# An antibody against a glycine-rich site on alanine–tRNA ligase

How does an antibody grip a surface with so few side chains to hold? Our site, on a segment of bacterial alanine–tRNA ligase, is a glycine-rich strand between a helix and another strand. It presents exposed backbone alongside long, flexible lysine, arginine and methionine side chains.

Here is the target: MLVLVAAIGDKVNVLVASKTKDVHAGNLVKELAPIVDGRGGGKPDMAMAGGSNQAKIQELLEAVAGKL

And here is the starting antibody Fv: VH: QVQLQESGPGLVKPSETLSLTCTVSGGSISSGGDLWGWIRQPPGKGLEWIGSIFSSGGTYYNPSLKSRVTISVDTSKNQFSLKMNSMTAADTAVYYCARDHDRDDPDDGYYYIGIFDYWGQGTLVTVSS VL: QSALTQPPSVSGAPGQRVAISCTGSSAKIGVVWAVHWYQQLPRTAPKLLIYGENKRPSGVPDRFSGSQSGTSASLVITGLQPEDEADYFCQSDDNFDFYAVFGTGTKVTVL

Modelled complex:
């Protein structure tokens, strides 16, 4: 599983890529997006989210670590 | 079934602020994780998304309008609102409120976003001196 | 805000097939996002017709179908009926900024 988090301009972007059946990328993005006041979606193997709350990037990263 | 209804003035003077309210019935504005959106259509022209809001207050705005638009939500009244400053004749349009819905599909496992599945009937706003 | 490109009009006789294209960049019609379609009958609000590229909501006739490939999507109406005379809009989101983007609209005329 790969999770990329970037602050671009005034936004937070998240990309999740997964090749395993244990992680649905779209489901993970739906859990993560609200942390940064965002929305997201996609496929089981690839999904994206975007949000506006850059102050919450560390909280998002901690939530990702809790899923590993 | 969710129903939406726009309310507000039909006439706005140039340079003044438009204020519209959308009342949601047949469902709660704060359930389901949906966004609530504003879309406009100048007479005889296409649709332009203005912005959408979560019931929690997080907003997305059309970047061409962002500097003069504020969307807000009042969950106690089951309503959300649009304010647009500095109105000009180019802002004359029918204004719609709509539910901005996300849906999964069990057949393909995809998570689809940004579906405007319920619309208000629209209200014409004319900008004229 | 950029729009998705649609033909301004298409026409067909009753019973015929018409197709409406919707094209944009990969940032608007991308790998992750699907195109949705709306029907707007004269003097009415838009109504969701197709979501998720090809899914029909309950109550939408099966003569309406959608498809998507690359940066292009298509709405097809088979067995064209007089009541199908309307404006049709595609819509998607920007992959990076999550802004809703509507197509330029297509008027369907039934001859």
């Amino acid at each position: 599983m790969l999770v990329l988090v970037a602050a671009i301009g005034d936004k937070v972007n998240v990309l999740v890529a997964s090749k395993t059946k244990d992680v649905h990328a779209g489901n993970l993005v739906k859990e993560l997006a609200p942390i940064v006041d965002g929305r997201g979606g996609g496929k089981p193997d690839m999904a994206m989210a975007g949000g506006s709350n850059q102050a919450k990037i560390q909280e998002l990263l901690e939530a990702v670590a809790g899923k590993l | 079934q969710v129903q939406l209804q726009e309310s507000g003035p039909g006439l706005v003077k140039p340079s003044e602020t438009l204020s519209l309210t959308c009342t949601v019935s047949g469902g709660s504005i704060s359930s389901g994780g949906d966004l609530w959106g504003w879309i406009r259509q100048p007479p005889g022209k296409g649709l332009e998304w203005i912005g959408s809001i979560f019931s929690s207050g997080g907003t997305y705005y059309n970047p061409s309008l962002k500097s003069r638009v504020t969307i807000s939500v009042d969950t106690s009244k089951n309503q959300f609102s649009l304010k647009m400053n500095s109105m000009t004749a180019a802002d004359t349009a029918v204004y719609y409120c709509a539910r901005d819905h996300d849906r999964d599909d069990p057949d393909d496992g995809y998570y689809y976003i940004g579906i405007f599945d319920y619309w208000g009937q629209g209200t014409l706003v004319t900008v004229s001196s | 805000q950029s729009a998705l490109t649609q033909p301004p009009s298409v026409s067909g006789a009753p019973g015929q097939r018409v197709a409406i294209s919707c094209t944009g960049s990969s940032a608007k019609i991308g790998v992750v996002w699907a195109v949705h379609w709306y029907q707007q009958l004269p003097r009415t609000a838009p109504k969701l017709l197709i979501y998720g590229e090809n899914k029909r909501p309950s109550g939408v006739p099966d003569r309406f179908s959608g498809s998507q490939s690359g940066t292009s999507a298509s709405l097809v109406i088979t067995g064209l009926q007089p009541e199908d005379e309307a404006d049709y809009f595609c819509q998607s989101d920007d992959n990076f900024d999550f802004y809703a983007v509507f197509g330029t609209g297509t008027k369907v005329t039934v001859l």

H: and L: mark the antibody's heavy and light chains, residues without a prefix belong to the target, and numbering is sequential along each chain. Every structure here is predicted, and every outcome is computed from its interface rather than measured. Each round is compared with the reference, the best design so far.

## The rim around G38 and R39

We begin with H:S55N, and predicted affinity is essentially unchanged. Neither serine nor asparagine makes lasting contact from this CDR-H2 position, so the starting design remains the reference.

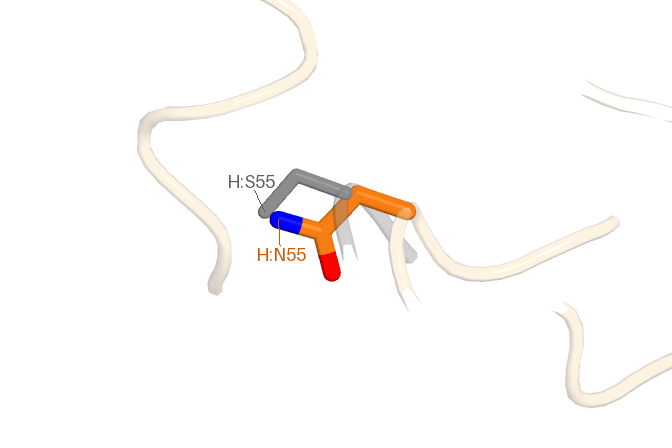
H:S55N has no target residue near enough to draw; close-ups show old side chains in gray, new ones in orange and target residues in blue. Dashes in these pictures mark polar contacts in a single prediction; a bond that most other predictions lack is treated as absent in the text.

Round 2 pairs H:F54D with H:D102Y and underperforms in silico. In the reference, H:F54 in CDR-H2 rests on G38, while H:D102 in CDR-H3 forms salt bridges with K30 and R39. Neither replacement holds a contact. Losing either the packing or the charge pairing could explain the drop, and we keep neither substitution.

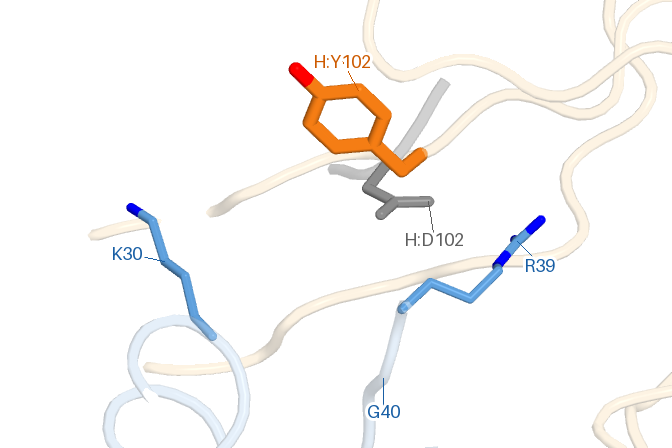
H:D102Y is shown with target K30, R39 and G40.

## The light chain and the interface edges

With H:G114E, L:F96Y and L:F98K, round 3 gives lower predicted affinity. H:E114 in CDR-H3 only grazes R39, as the glycine does. In CDR-L3, L:Y96 still lies against M48, while L:K98 retains M48, A49 and G50 but loses R39. A lysine may be a poor neighbour for that positive arginine, though we cannot isolate its effect. The reference stands.

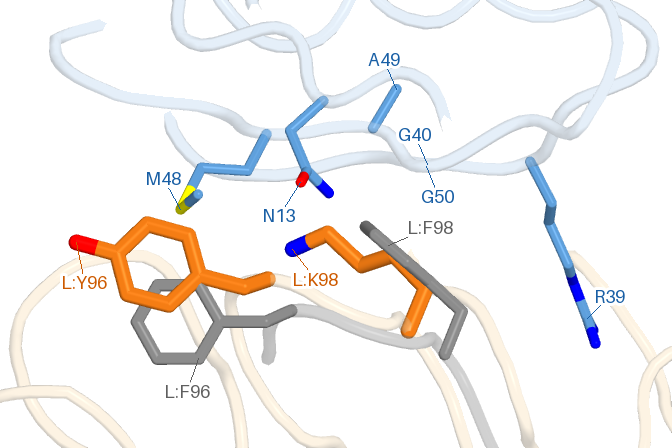
L:F98K and L:F96Y appear with target residues including R39, M48, A49 and G50.

Round 4 tries H:G33Y and L:V31S, and the prediction hardly moves. The new CDR-H1 tyrosine reaches P34. In CDR-L1, the hydrogen bond to K43 survives, presumably because it uses the antibody's backbone. The added contact brings no net benefit, and both substitutions are dropped.

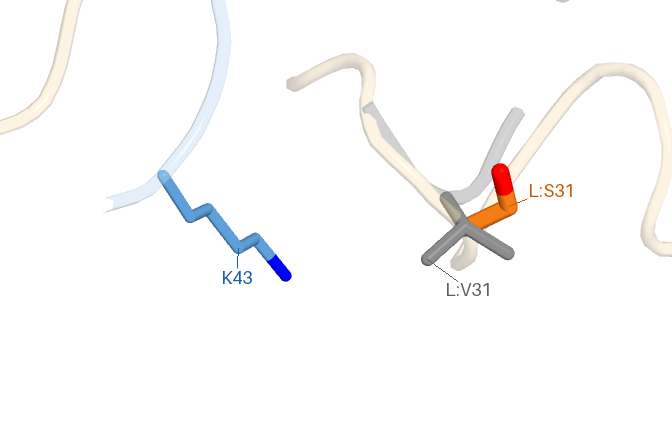
L:V31S is shown beside target K43.

## Where CDR-H3 meets the helix

Round 5 makes a single substitution, H:Y111N, and outperforms the reference in silico. Like tyrosine, asparagine sits against G26, K30 and G41 and pairs its backbone with that of G42. It also hydrogen-bonds to the side chain and backbone of N27, and nearby H:D104 gains a salt bridge with K30. A compact amide seems well suited to this polar spot between helix and strand. This becomes the reference.

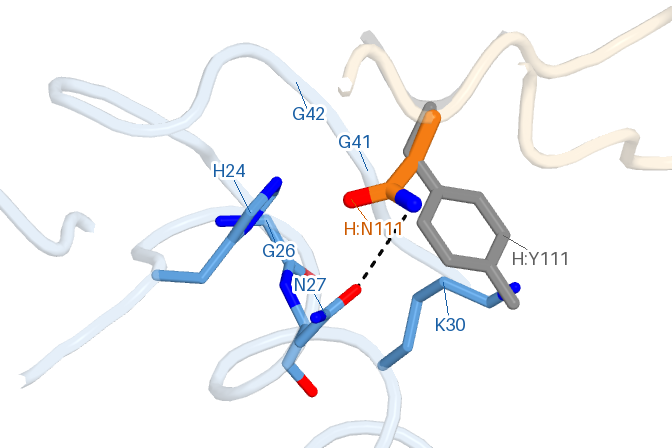
H:Y111N is shown among target G26, N27, K30, G41 and G42.

In round 6, H:N111Y comes with L:F98Q, and predicted affinity is far lower. The restored tyrosine gives up G26 and the hydrogen bonds to N27, while the glutamine keeps R39 and G50 but loses M48 and A49. The previous round suggests that the reversal explains at least part of the loss. We stay with H:N111 and L:F98.

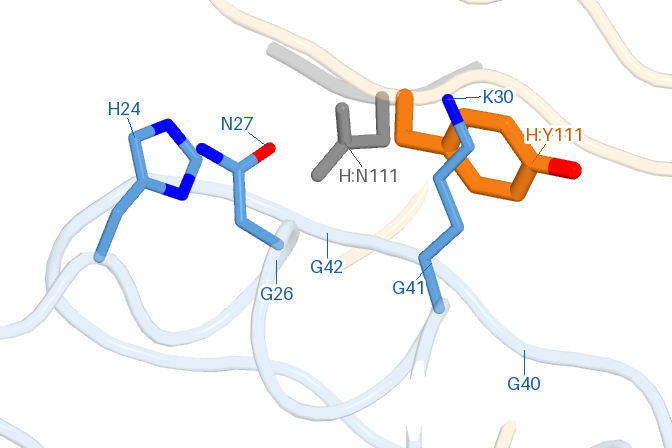
H:N111Y appears with target G26, N27, K30 and G40 through G42.

## Along the strand, from D37 to P44

Round 7 brings H:L35Y and H:G58V, and predicted affinity is higher. In CDR-H1, tyrosine takes over leucine's contact with R39, offering the arginine a flat aromatic surface. In CDR-H2, valine reaches D37, where glycine makes no stable contact, although H:F54 comes away from G38. Either substitution could be responsible, and both enter the reference.

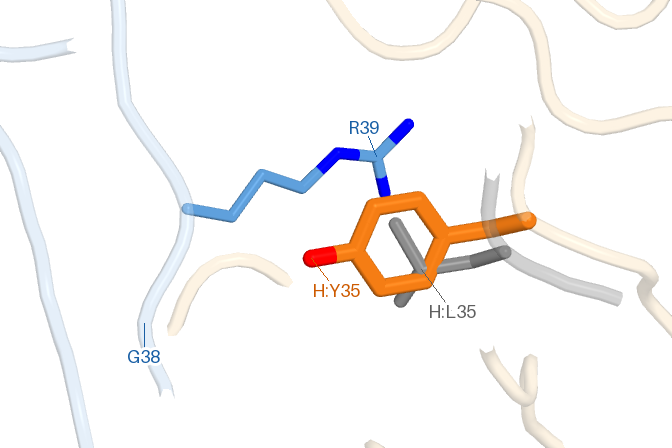
H:L35Y is shown with target G38 and R39.

Round 8 combines H:D108T, H:Y110D and L:F98M, and comes out about level in silico. In CDR-H3, H:T108 remains at the fringe of P44, and H:D110 only brushes K43 and P44, on which the tyrosine rests. L:M98 contacts R39 in place of A49 and G50. Gains and losses may cancel, and nothing is carried forward.

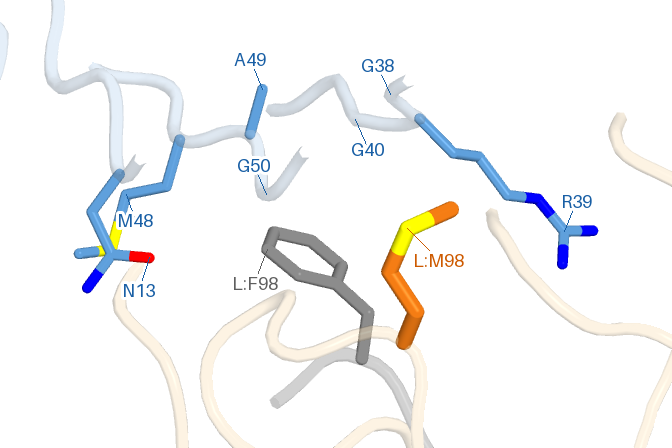
L:F98M appears with target residues including R39, M48, A49 and G50.

In round 9, H:Y110D and H:G114D underperform in silico by a wide margin. Yet H:D110 forms a salt bridge with K43, and H:D114 forms one with R39. Packing on P44 is lost, but the contacts alone do not explain so large a drop. Perhaps stripping water from extra carboxylates in an already acidic loop costs too much, or the loop needs glycine's flexibility. We keep the reference.

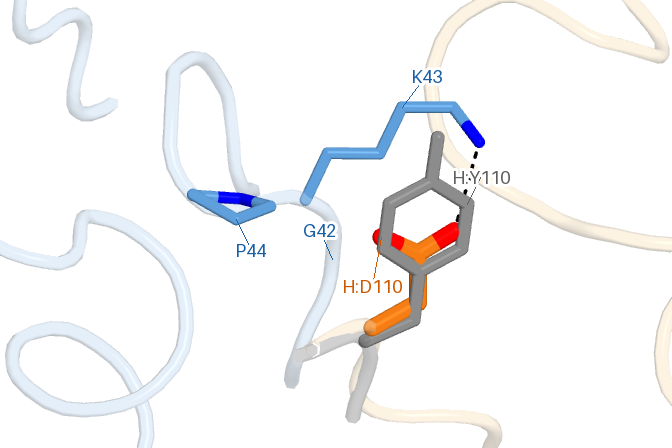
H:Y110D is shown with target G42, K43 and P44.

## The heavy-chain loops across helix and strand

Round 10 introduces H:W36Y, H:V58L and H:N111F, with much lower predicted affinity. Position H:36 in CDR-H1 stays out of steady contact, and H:L58 still touches D37. H:F111 preserves the backbone pairing with G42 but loses G26 and the hydrogen bonds to N27. Removing the amide is a plausible cause, though it is not tested alone here. All three are discarded.

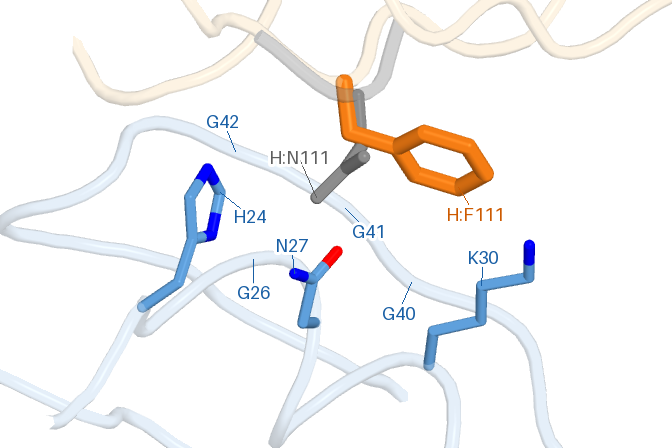
H:N111F is shown among target G26, N27, K30, G41 and G42.

Round 11, with H:Y60F, H:H101V and L:F96M, outperforms the reference in silico. Without the hydroxyl, H:F60 in CDR-H2 loses hydrogen bonds to the backbone of R39 and G50, but now lies against G38 as well as R39. H:V101 in CDR-H3, like the histidine, only skims R39. L:M96 keeps its backbone hydrogen bond to N13 and leaves M48. A ring settling onto exposed glycine may help, but the contacts do not clearly account for the gain. The three substitutions go forward together.

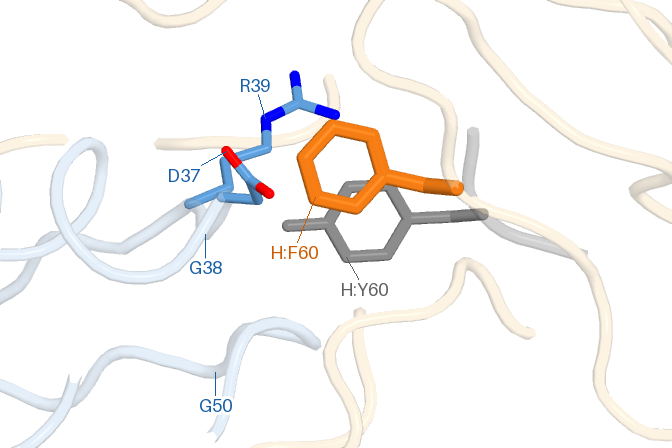
H:Y60F appears with target D37, G38, R39 and G50.

## CDR-L1 and the middle of CDR-H3

For L:G30F in round 12, predicted affinity is about the same. This CDR-L1 position has no persistent contact with or without the ring. Elsewhere, L:N95 slips off M48 at no evident net cost. The glycine stays.

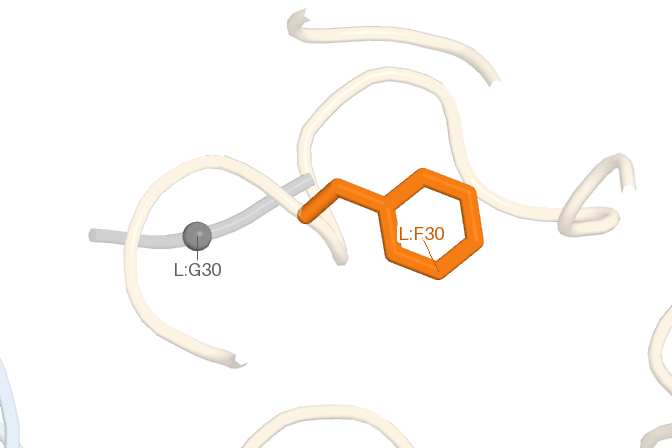
L:G30F is shown with the old antibody overlaid on the new pose and no target residue within drawing range.

Round 13 tests H:Y110N, and predicted affinity is lower. Tyrosine lies along K43, whereas asparagine makes only glancing contact with G42, K43 and P44. The ring probably supplies useful packing against the lysine's long side chain, although round 8 shows that its loss can be tolerated alongside other changes. We retain H:Y110.

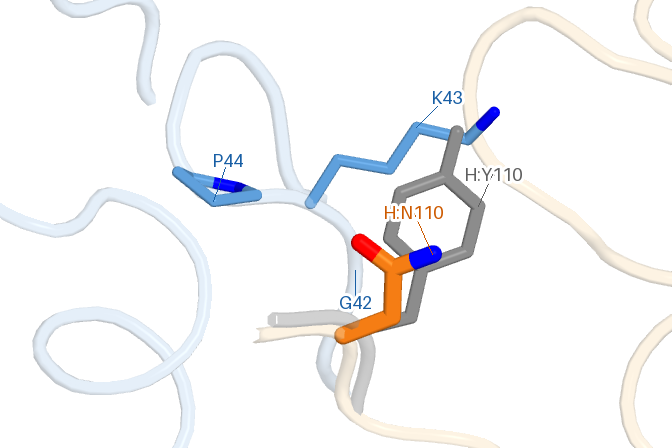
H:Y110N is shown beside target G42, K43 and P44.

H:D107E, in round 14, makes no appreciable difference in silico. The CDR-H3 side chain grows longer and keeps its charge, but neither version engages the target. The reference is unchanged.

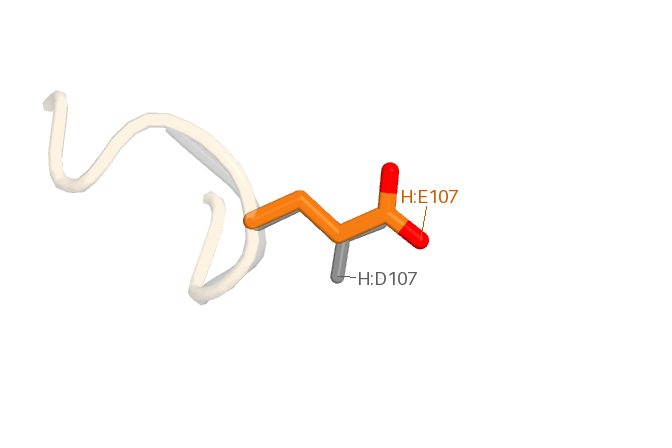
H:D107E is shown with no target residue close enough to include.

## Both ends of the glycine-rich strand

Round 15 combines H:F60L, H:N111V and H:G114N, and strongly underperforms in silico. H:L60 holds R39 but loses G38, and H:N114 remains marginal to R39. H:V111 keeps the asparagine's packing and the backbone pairing with G42, but lacks the hydrogen bond to the N27 backbone. This fits the idea that small size alone is insufficient at H:111, though the other substitutions may share the cost. None is kept.

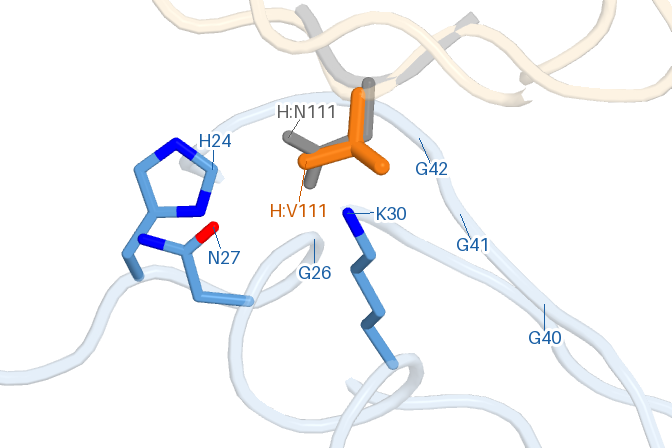
H:N111V appears among target G26, N27, K30, G41 and G42.

## The whole interface

The best design is the reference from round 11, carrying H:L35Y, H:G58V, H:Y60F, H:H101V, H:Y111N and L:F96M. Its predicted affinity is far higher than that of the starting design, and its interface is modelled with confidence.

Here is its sequence: VH: QVQLQESGPGLVKPSETLSLTCTVSGGSISSGGDYWGWIRQPPGKGLEWIGSIFSSGVTFYNPSLKSRVTISVDTSKNQFSLKMNSMTAADTAVYYCARDVDRDDPDDGYNYIGIFDYWGQGTLVTVSS VL: QSALTQPPSVSGAPGQRVAISCTGSSAKIGVVWAVHWYQQLPRTAPKLLIYGENKRPSGVPDRFSGSQSGTSASLVITGLQPEDEADYFCQSDDNMDFYAVFGTGTKVTVL

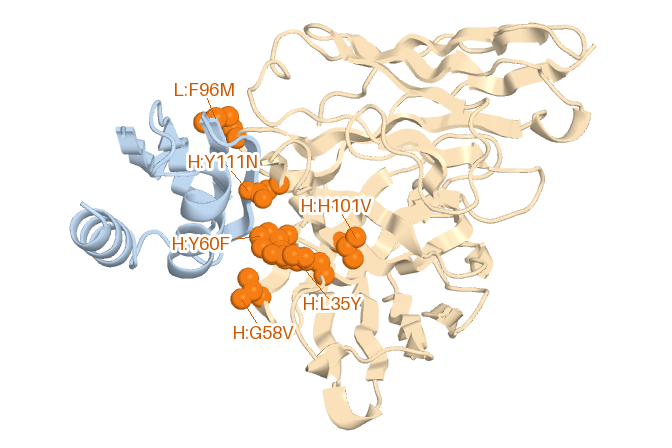
The final complex shows the target in pale blue and the antibody in pale orange, with side chains that differ from the start as orange spheres.

So what does this target want? Most clearly, the predictions favor a compact amide at H:111, hydrogen-bonding to N27 while its backbone pairs with G42. This is the only gain traced to a single substitution.

Along the strand, the favored design places aromatic rings against glycines and long basic side chains: H:Y35 on R39, H:F60 on G38 and R39, L:F98 on R39, G40 and G50, and H:Y110 on K43. Valines at H:58, L:31 and L:32 cover D37, M46 and A47, respectively. Carboxylates meet the positive charges, with H:D100 and H:D102 at R39 and H:D104 at K30, while the backbones of H:G109 and L:M96 bond to target H24 and N13.

The predictions disfavor aromatic or nonpolar residues at H:111 and asparagine at H:110. On evidence from combined substitutions only, they also argue against removing the acid at H:102, replacing H:G114, or putting lysine or glutamine at L:98. Single substitutions away from the contact surface change little, and extra salt bridges are no guarantee of higher predicted affinity.